Mutating an antibody Fv against an N-acetyltransferase

The target was an N-acetyltransferase, or possibly one domain of it. The antibody Fv was modelled on a site made mostly of beta strands, where an acidic stretch lay alongside hydrophobic and small polar side chains.

Target sequence: MISRLNKNEVDEIMRIWLDASMAAHDFIDKQYWIDKYEVVKNEYIPNSETFVYKDKNEIKGFISIINENFIGALFVDNKNQCEGIGSRLIDFVINKYNELSLTVYKDNLNAVDFYKKHNFKIISEDLDEDTNKVEFMMMRQRS

Starting Fv: VH: QVQLQESGPGLVKPSQTLSLTCSFSGFSLTRPFSAVGWIRQPSGKGLEWLAYIDWEDDKNYNPSLKSRLTISKDTSKNQVSLKITSVTAADTAVYFCARIKRFAFAYWGQGTLVTVSS VL: DIQMTQSTSSLSASVGDRVTITCRASQRVEPLLAWYQQKPGKAVKLLIYYASRLQSGVPSRFSGSGSGTDYTLTISSLQQEDFATYFCQQSRDDPYTFGQGTKLEIK

Predicted complex (target, then binder):
């Protein structure tokens, strides 16, 4: 079941965000994600439209959309990986919004492959100054 | 650290060619999607994009000025050059070069004033 | 050409105020919209790229939002050093174009 984020669910998605970010980005110091926790919780999430995937009242993943066109976050709880939850979340927003874009680290190979499978194309790359790792800008346009 | 610096003649007479050079450090135009552009600002007025050149030597010009503009690069010297032919008083402005990154002008030079006066 | 319009040419605010500067595009530009800060005698500084992403080294009191044709730059708590002129710019289509600028004056 996919539904809008409730305010009392913010701490649970933040746990998912932190754990999944660190697991997916072993090429980035874990302290980077810990240092970003408060900005994500208090600034990015409140300014996003966030949808959660729940099963048996347990949040298993979420997707956050900025400005109706930018995927700010897509994360699945580490214990629920490989169950197609990511695809269900991305398909939900693909059907809701006409054009979507995102950034993803080049070295996050699984995420790059995931977005390519959902018809996102790399349109740019550059070094992220905060992490010193290359980031792709990817875009999908509904035909 | 990324730095860009413009150099130019300061004063140019009408009908002459204005030549500008951007010297930069801290990045290279050989990396994919790397680019450098030129922007100008007449006194008390807004910003006007002039041209950019990218890592593939693809050149893009403001259509309103394209017939007078030539942009080129020398990647071995970390330099980008802009020429503007047949200048008039309307070309009097501060000229900036800037590194294009993520489709934005991420790092700018301090600018160089060019005055067109007889 | 995509026209970028900043309808307010100047505004005044006090230190601590929340300030919003608006920018309208003549057609859709998302996500390729940027915001810049220009101070006299200093290099122009990129604040926001991709409409909402904060450039490295820019204080978190700056934020960008908007979609389609309407975009905003917000300063959540105005500081003394934020006195400047602010420009929006689109890079969705060539030629890249700038708004006319909004001068922010601090009382």
């Amino acid at each position: 079941m996919i539904s809008r984020l409730n305010k009392n669910e913010v701490d649970e998605i933040m746990r998912i965000w932190l754990d999944a970010s660190m697991a997916a980005h072993d090429f980035i110091d874990k302290q980077y994600w810990i240092d970003k926790y408060e900005v994500v919780k208090n600034e990015y999430i409140p300014n996003s439209e966030t949808f959660v995937y729940k099963d048996k009242n347990e949040i298993k993943g979420f997707i956050s959309i900025i400005n109706e066109n930018f995927i700010g976050a897509l994360f699945v709880d580490n214990k629920n990986q490989c169950e197609g939850i990511g695809s269900r979340l991305i398909d939900f927003v693909i059907n809701k919004y006409n054009e979507l874009s995102l950034t993803v680290y080049k070295d996050n190979l699984n995420a790059v492959d995931f977005y390519k499978k959902h018809n996102f194309k790399i349109i740019s790359e550059d070094l992220d100054e905060d992490t010193n790792k290359v980031e792709f800008m990817m875009m999908r346009q509904r035909s | 650290q990324v730095q860009l610096q413009e150099s130019g003649p300061g004063l140019v007479k009408p009908s002459q060619t204005l030549s500008l050079t951007c010297s930069f450090s801290g990045f290279s135009l050989t990396r994919p999607f790397s680019a450098v552009g030129w922007i100008r600002q007449p006194s008390g007025k807004g910003l006007e994009w002039l041209a950019y050149i990218d890592w593939e030597d693809d050149k893009n010009y403001n259509p309103s000025l394209k017939s007078r503009l030539t942009i080129s690069k020398d990647t071995s010297k970390n330099q980008v050059s802009l020429k503007i032919t047949s200048v008039t008083a309307a070309d009097t402005a501060v000229y900036f070069c800037a590194r294009i990154k993520r489709f934005a002008f991420a790092y700018w030079g301090q600018g160089t004033l060019v005055t067109v006066s007889s | 050409d995509i026209q970028m319009t900043q309808s307010t040419s100047s505004l005044s605010a006090s230190v601590g105020d929340r300030v919003t500067i608006t920018c309208r595009a003549s057609q859709r530009v998302e996500p390729l919209l940027a915001w810049y800060q220009q101070k006299p005698g200093k290099a122009v500084k990129l604040l926001i790229y991709y409409a909402s992403r904060l450039q490295s080294g820019v204080p978190s009191r700056f934020s960008g939002s908007g979609s389609g044709t309407d975009y905003t730059l917000t300063i959540s708590s105005l500081q003394q050093e934020d006195f400047a002129t602010y420009f929006c710019q689109q890079s969705r289509d060539d030629p890249y174009t700038f708004g006319q600028g909004t001068k922010l004056e601090i009382k």

HC and LC mark the binder's heavy and light chains, and numbering runs sequentially along each chain rather than by an antibody scheme. Every structure and binding outcome here was computed, not measured.

The first mutant changed LC Ser52 to Val in CDR-L2, where the serine only grazed target Ile66 and Asn67. Bearing this substitution, the binder was predicted to bind less strongly than the starting design. The complex could not be modelled reliably, so no new contacts explained the loss. A branched, nonpolar side chain may have suited this spot less well than a small hydroxyl. Serine stayed.

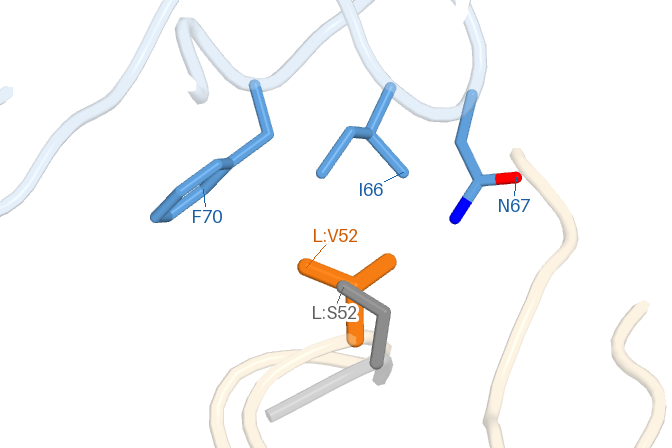
LC Ser52 to Val, with the old side chain in gray, the new one in orange, and target Ile66, Asn67 and Phe70 in blue. Dashes in these pictures mark polar contacts in a single prediction; the discussion ignores those that don't recur across predictions.

The binder was next altered by LC Tyr50 to Ile, replacing a CDR-L2 ring that rested on target Thr103 and Met137. Its predicted grip on the target loosened. No dependable binding position emerged for the mutant. Isoleucine is hydrophobic, but probably could not cover the same surface as the long, flat tyrosine, which was kept.

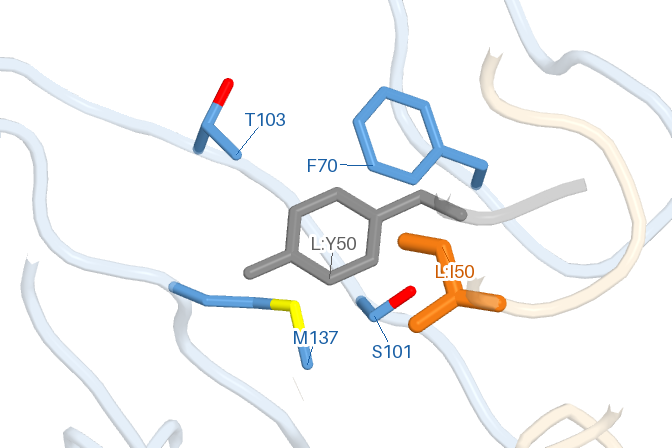
LC Tyr50 to Ile, shown with target Phe70, Ser101, Thr103 and Met137.

In CDR-H1, HC Pro32 to Lys replaced a proline lying against target Glu125. The computed effect on binding was about neutral. The lysine only brushed Glu125 and formed no salt bridge, a reminder that placing opposite charges near each other does not ensure that they pair. The mutation was not carried forward.

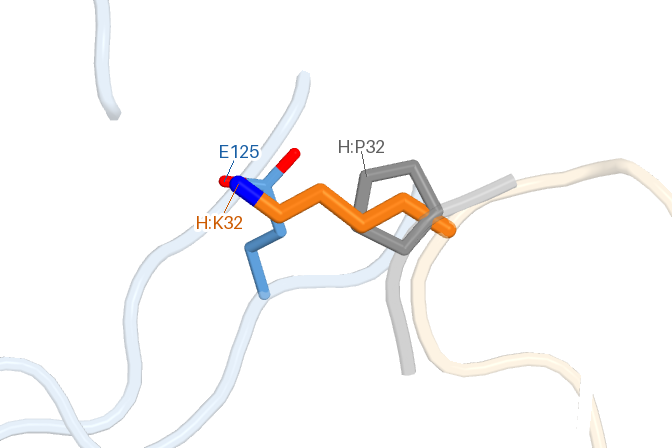
HC Pro32 to Lys beside target Glu125.

LC Arg92 to Tyr changed a CDR-L3 residue that formed a salt bridge with target Glu99. Compared with the best design so far, still the starting Fv, this mutant showed a loss of predicted affinity. Its placement on the target was uncertain, but a neutral tyrosine cannot form a salt bridge, which was a plausible cause. Arginine was retained.

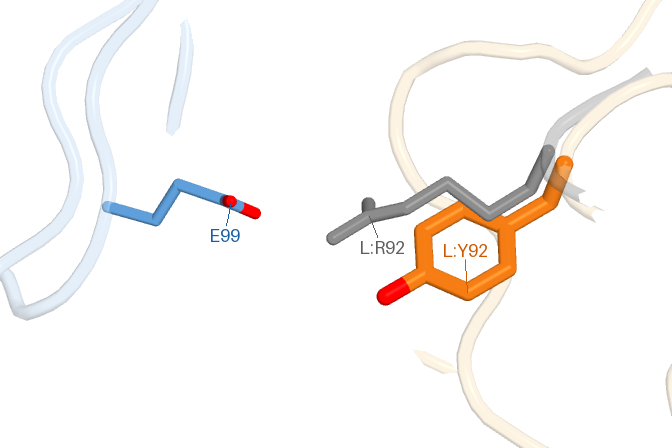
LC Arg92 to Tyr near target Glu99, with the mutant laid onto the earlier design's pose.

HC Arg102 to Tyr replaced a CDR-H3 arginine that hydrogen-bonded to the backbone of target Leu127 and paired with target Glu129. Set against the best design so far, the mutant's modelled binding was judged worse, and it was dropped. The prediction gave no trustworthy contacts. A flexible, positive side chain probably suited this acidic stretch better than a neutral ring.

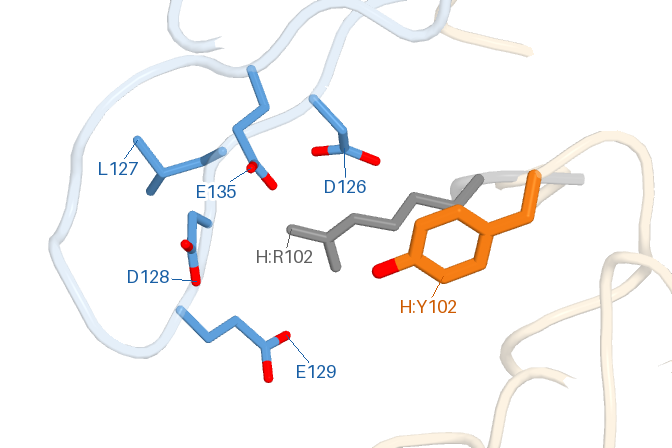
HC Arg102 to Tyr with target Asp126, Leu127, Asp128, Glu129 and Glu135.

HC Phe33 to Gly removed a CDR-H1 ring that lay across target Ile123, Ser124 and Glu125. With this substitution, the binder was predicted to bind far less strongly, and it found no well-defined position on the target. Glycine leaves no side chain to bury and also frees the backbone, so both lost packing and a looser loop may have contributed. Phenylalanine stayed.

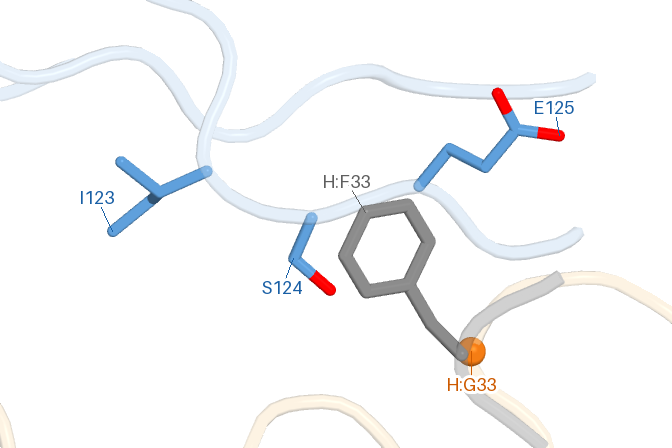
HC Phe33 to Gly, overlaid on the earlier design's pose, with target Ile123, Ser124 and Glu125.

The binder was then altered by LC Tyr50 to Leu, again replacing the ring that touched target Thr103 and Met137. Its modelled grip weakened greatly, and the mutant was set aside. The complex was too uncertain to read. Together with the isoleucine result, this suggested that hydrophobicity alone could not stand in for tyrosine's shape or hydroxyl.

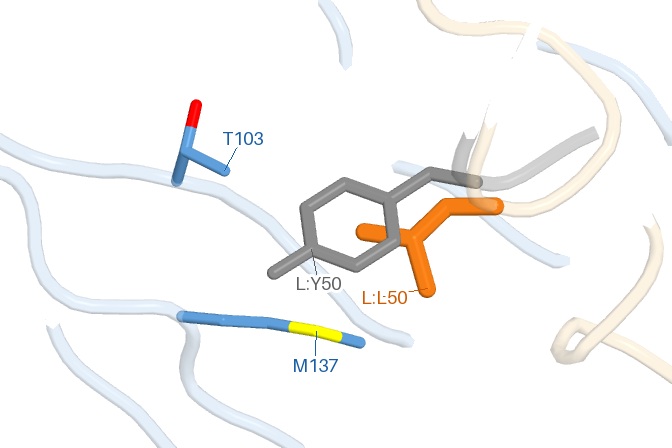
LC Tyr50 to Leu beside target Thr103 and Met137.

Also in CDR-L2, LC Arg53 to Thr changed a residue that hydrogen-bonded to target Thr103. The predicted effect on binding was detrimental, so arginine remained. Without a reliable model of the complex, the cause stayed open: the much shorter threonine gave up reach and charge at once, and the hydrogen bond need not have been what mattered.

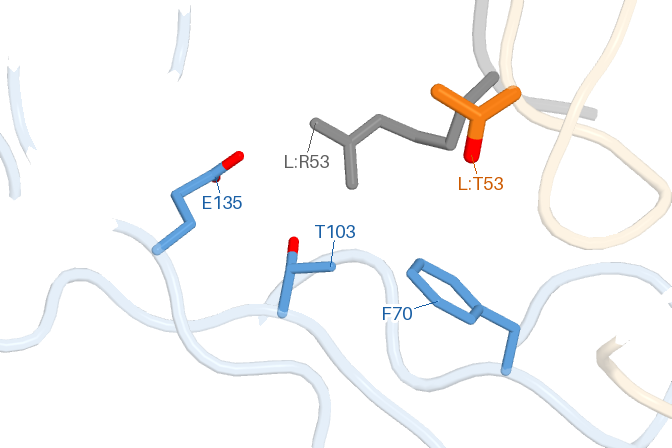
LC Arg53 to Thr with target Phe70, Thr103 and Glu135.

LC Pro31 to Ala replaced a CDR-L1 proline that pressed against target Met137 and Met139. Relative to the best design so far, the binder carrying it showed a gain in predicted affinity. Alanine only skimmed the two methionines, and the Fv shifted on the target. HC Phe33 gained contact with target Asp126, while target Glu129 gained a salt bridge from HC Arg99 and packing from HC Lys101. In exchange, HC Pro32 left target Glu125, and HC Phe33 left target Ile123 and Ser124. The smaller, less constrained residue may have let the heavy chain settle more favorably on the acidic stretch. This mutant became the best design so far.

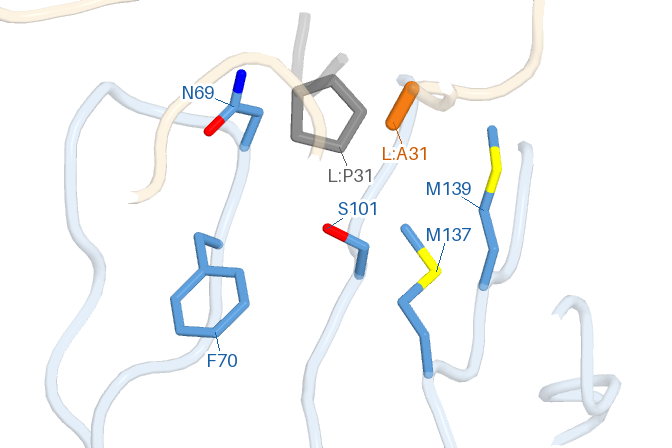
LC Pro31 to Ala with target Asn69, Phe70, Ser101, Met137 and Met139.

On that background, HC Phe103 to Lys changed a CDR-H3 residue resting on target Ser124. Weighed against the best design so far, the mutant's computed binding was judged far better. Lysine also rested on Ser124, and elsewhere LC Arg53 lost its hydrogen bond to target Thr103, so the contacts did not explain the gain. One possibility was longer-range attraction between the added positive charge and the target's acidic stretch. The mutation was carried forward together with LC Ala31.

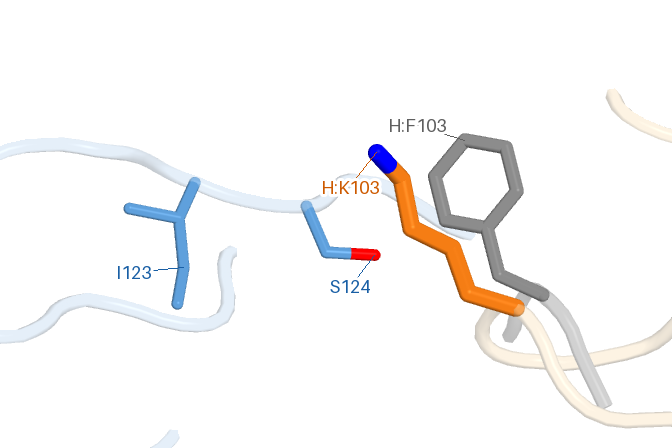
HC Phe103 to Lys beside target Ile123 and Ser124.

LC Tyr50 to Ser came next. By now the tyrosine lay against target Thr103, Ser124 and Met137, and also hydrogen-bonded to Ser124. Bearing serine instead, the binder was expected to bind much less strongly. Only a faint contact with Met137 survived, suggesting that a hydroxyl was of little use without the ring to position it and fill the space. Tyrosine was kept.

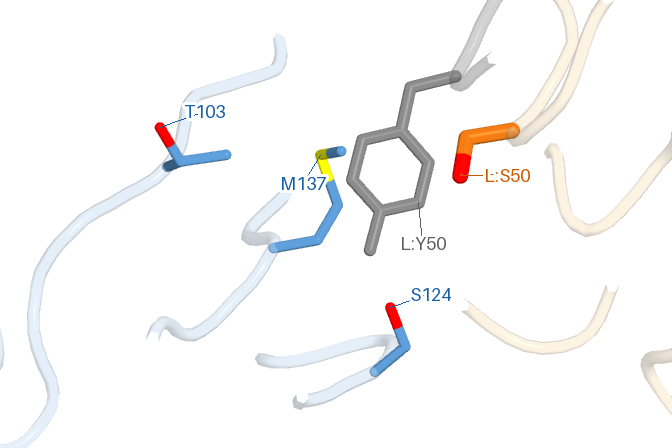
LC Tyr50 to Ser with target Thr103, Ser124 and Met137.

Another mutant altered the binder by HC Arg102 to Lys. In the best design so far, this arginine leaned on target Asp126 and hydrogen-bonded to it through its own backbone. The predicted grip stayed about as it was. Lysine preserved both contacts and added a salt bridge with target Glu135, to no clear benefit. Given the earlier loss with tyrosine, the position seemed to favor a flexible positive side chain of either kind. Arginine stayed.

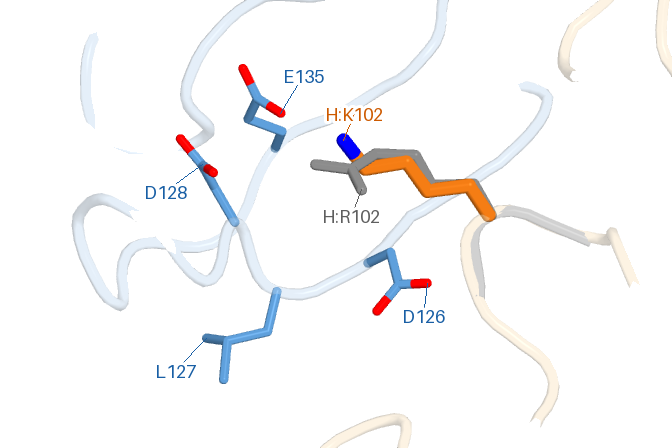
HC Arg102 to Lys with target Asp126, Leu127, Asp128 and Glu135.

LC Glu30 to Arg reversed the charge of a CDR-L1 residue that touched target Met139. The effect on modelled binding was strongly detrimental. Arginine kept that contact, reached target Glu99 and hydrogen-bonded to the backbone of target Arg140. Elsewhere, however, packing was lost between HC Phe33 and target Asp126, LC Tyr50 and target Ser124, and LC Ser67 and target Glu99. Accommodating the long side chain apparently cost more across the interface than it gained locally, and the mutation was discarded.

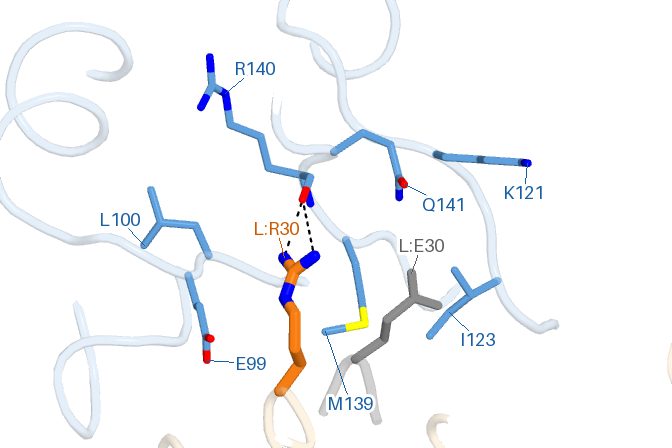
LC Glu30 to Arg amid target residues including Glu99, Met139 and Arg140.

LC Ala31 to Pro restored the starting residue where alanine made only glancing contact with target Glu99 and Met137. In comparison to the best design so far, this binder showed a large loss of predicted affinity. Proline sat against target Ile123 and Met137, but LC Leu32 lost its packing on target Ile123, LC Tyr50 on target Ser124, and LC Ser67 on target Glu99. LC Glu30 also came close to the like-charged Glu99. Proline's closer local fit seemed to impose a poorer overall one, so alanine was retained.

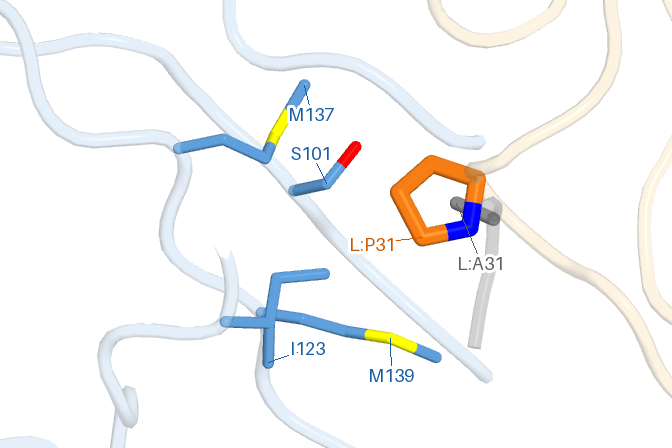
LC Ala31 to Pro with target Ser101, Ile123, Met137 and Met139.

HC Arg31 to Thr changed a CDR-H1 residue that hydrogen-bonded to target Asn132. Assessed against the best design so far, the mutant's predicted binding was judged roughly equivalent. Threonine lost the bond and merely grazed target Leu127, which implied that the bond contributed little. The mutation was not adopted.

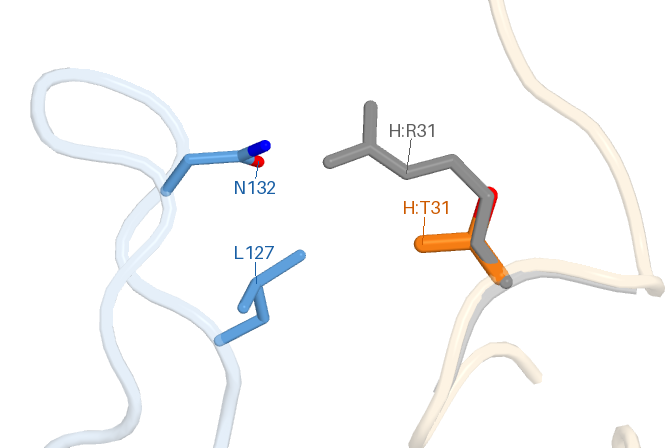
HC Arg31 to Thr near target Leu127 and Asn132.

LC Glu30 to Leu replaced the glutamate lying against target Met139 with a nonpolar side chain. With this substitution, the binder was computed to bind with essentially unchanged strength. Leucine touched Met139 too. The negative charge therefore appeared dispensable, and the trouble with arginine more likely came from its length or positive charge. Glutamate remained.

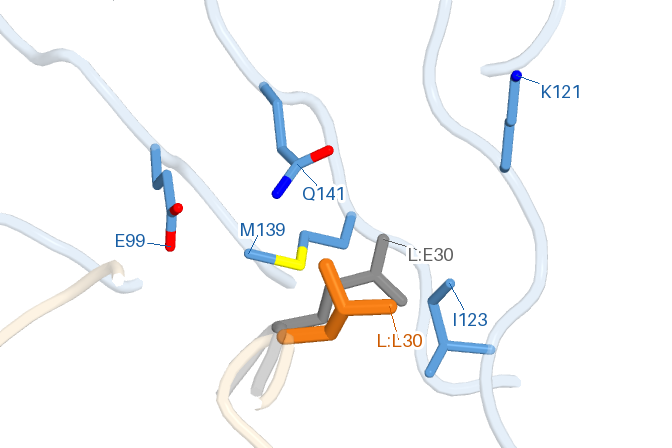
LC Glu30 to Leu with target Glu99, Lys121, Ile123, Met139 and Gln141.

The binder was again altered by LC Tyr50 to Leu, now in the design where tyrosine contacted target Thr103, Ser124 and Met137 and hydrogen-bonded to Ser124. Its predicted grip loosened sharply. Leucine met target Phe70 and Met137 but neither Thr103 nor Ser124, and the Fv shifted. HC Arg31 lost its hydrogen bond to target Asn132, HC Lys101 lost its bond to the backbone of target Leu127, and LC Ser67 came away from target Glu99. Tyrosine probably helped to position both chains, and it was kept.

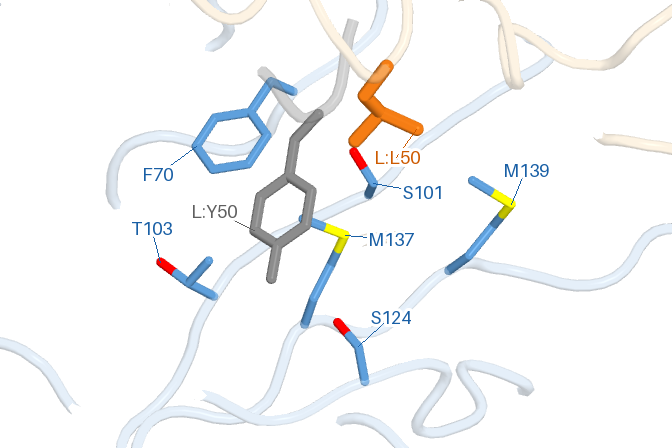
LC Tyr50 to Leu amid target residues including Phe70, Thr103, Ser124 and Met137.

The best design overall carried LC Pro31 to Ala and HC Phe103 to Lys. It was predicted to bind far better than the starting Fv, and its interface was modelled with confidence.

Final Fv: VH: QVQLQESGPGLVKPSQTLSLTCSFSGFSLTRPFSAVGWIRQPSGKGLEWLAYIDWEDDKNYNPSLKSRLTISKDTSKNQVSLKITSVTAADTAVYFCARIKRKAFAYWGQGTLVTVSS VL: DIQMTQSTSSLSASVGDRVTITCRASQRVEALLAWYQQKPGKAVKLLIYYASRLQSGVPSRFSGSGSGTDYTLTISSLQQEDFATYFCQQSRDDPYTFGQGTKLEIK

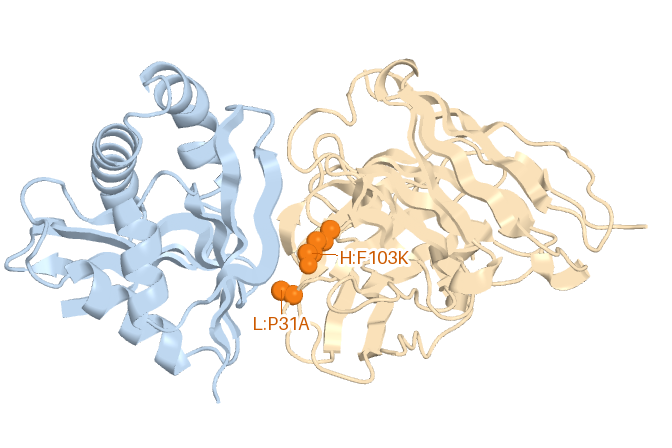
The whole final complex, with the target in pale blue, the binder in pale orange, and the changed side chains, LC Ala31 and HC Lys103, as orange spheres.

Against this target, the predictions favored a positively charged CDR-H3 facing the acidic stretch. HC Arg99 paired with target Glu129 and HC Lys101 with target Asp126, although neither was mutated. HC position 102 accepted arginine or lysine, and HC position 103 did far better with lysine than phenylalanine. Two aromatic residues appeared to anchor the interface: HC Phe33 on target Glu125, Asp126 and Val134, and LC Tyr50 on target Thr103, Ser124 and Met137. The predictions also favored a small alanine at LC position 31, a small polar serine at LC position 52 beside target Asn67 and Asn69, and, as tested in the starting design, arginines at LC positions 53 and 92. In the final model, the salt bridge to target Glu99 came from LC Arg28.

The changes to avoid, by these predictions, were removing either aromatic ring, trading HC Arg102, LC Arg53 or LC Arg92 for the neutral residues tried, and placing proline at LC position 31, valine at LC position 52 or arginine at LC position 30. Positive charge was not favored everywhere, and closer contact at one residue appeared to count for less than how the whole Fv sat on the target.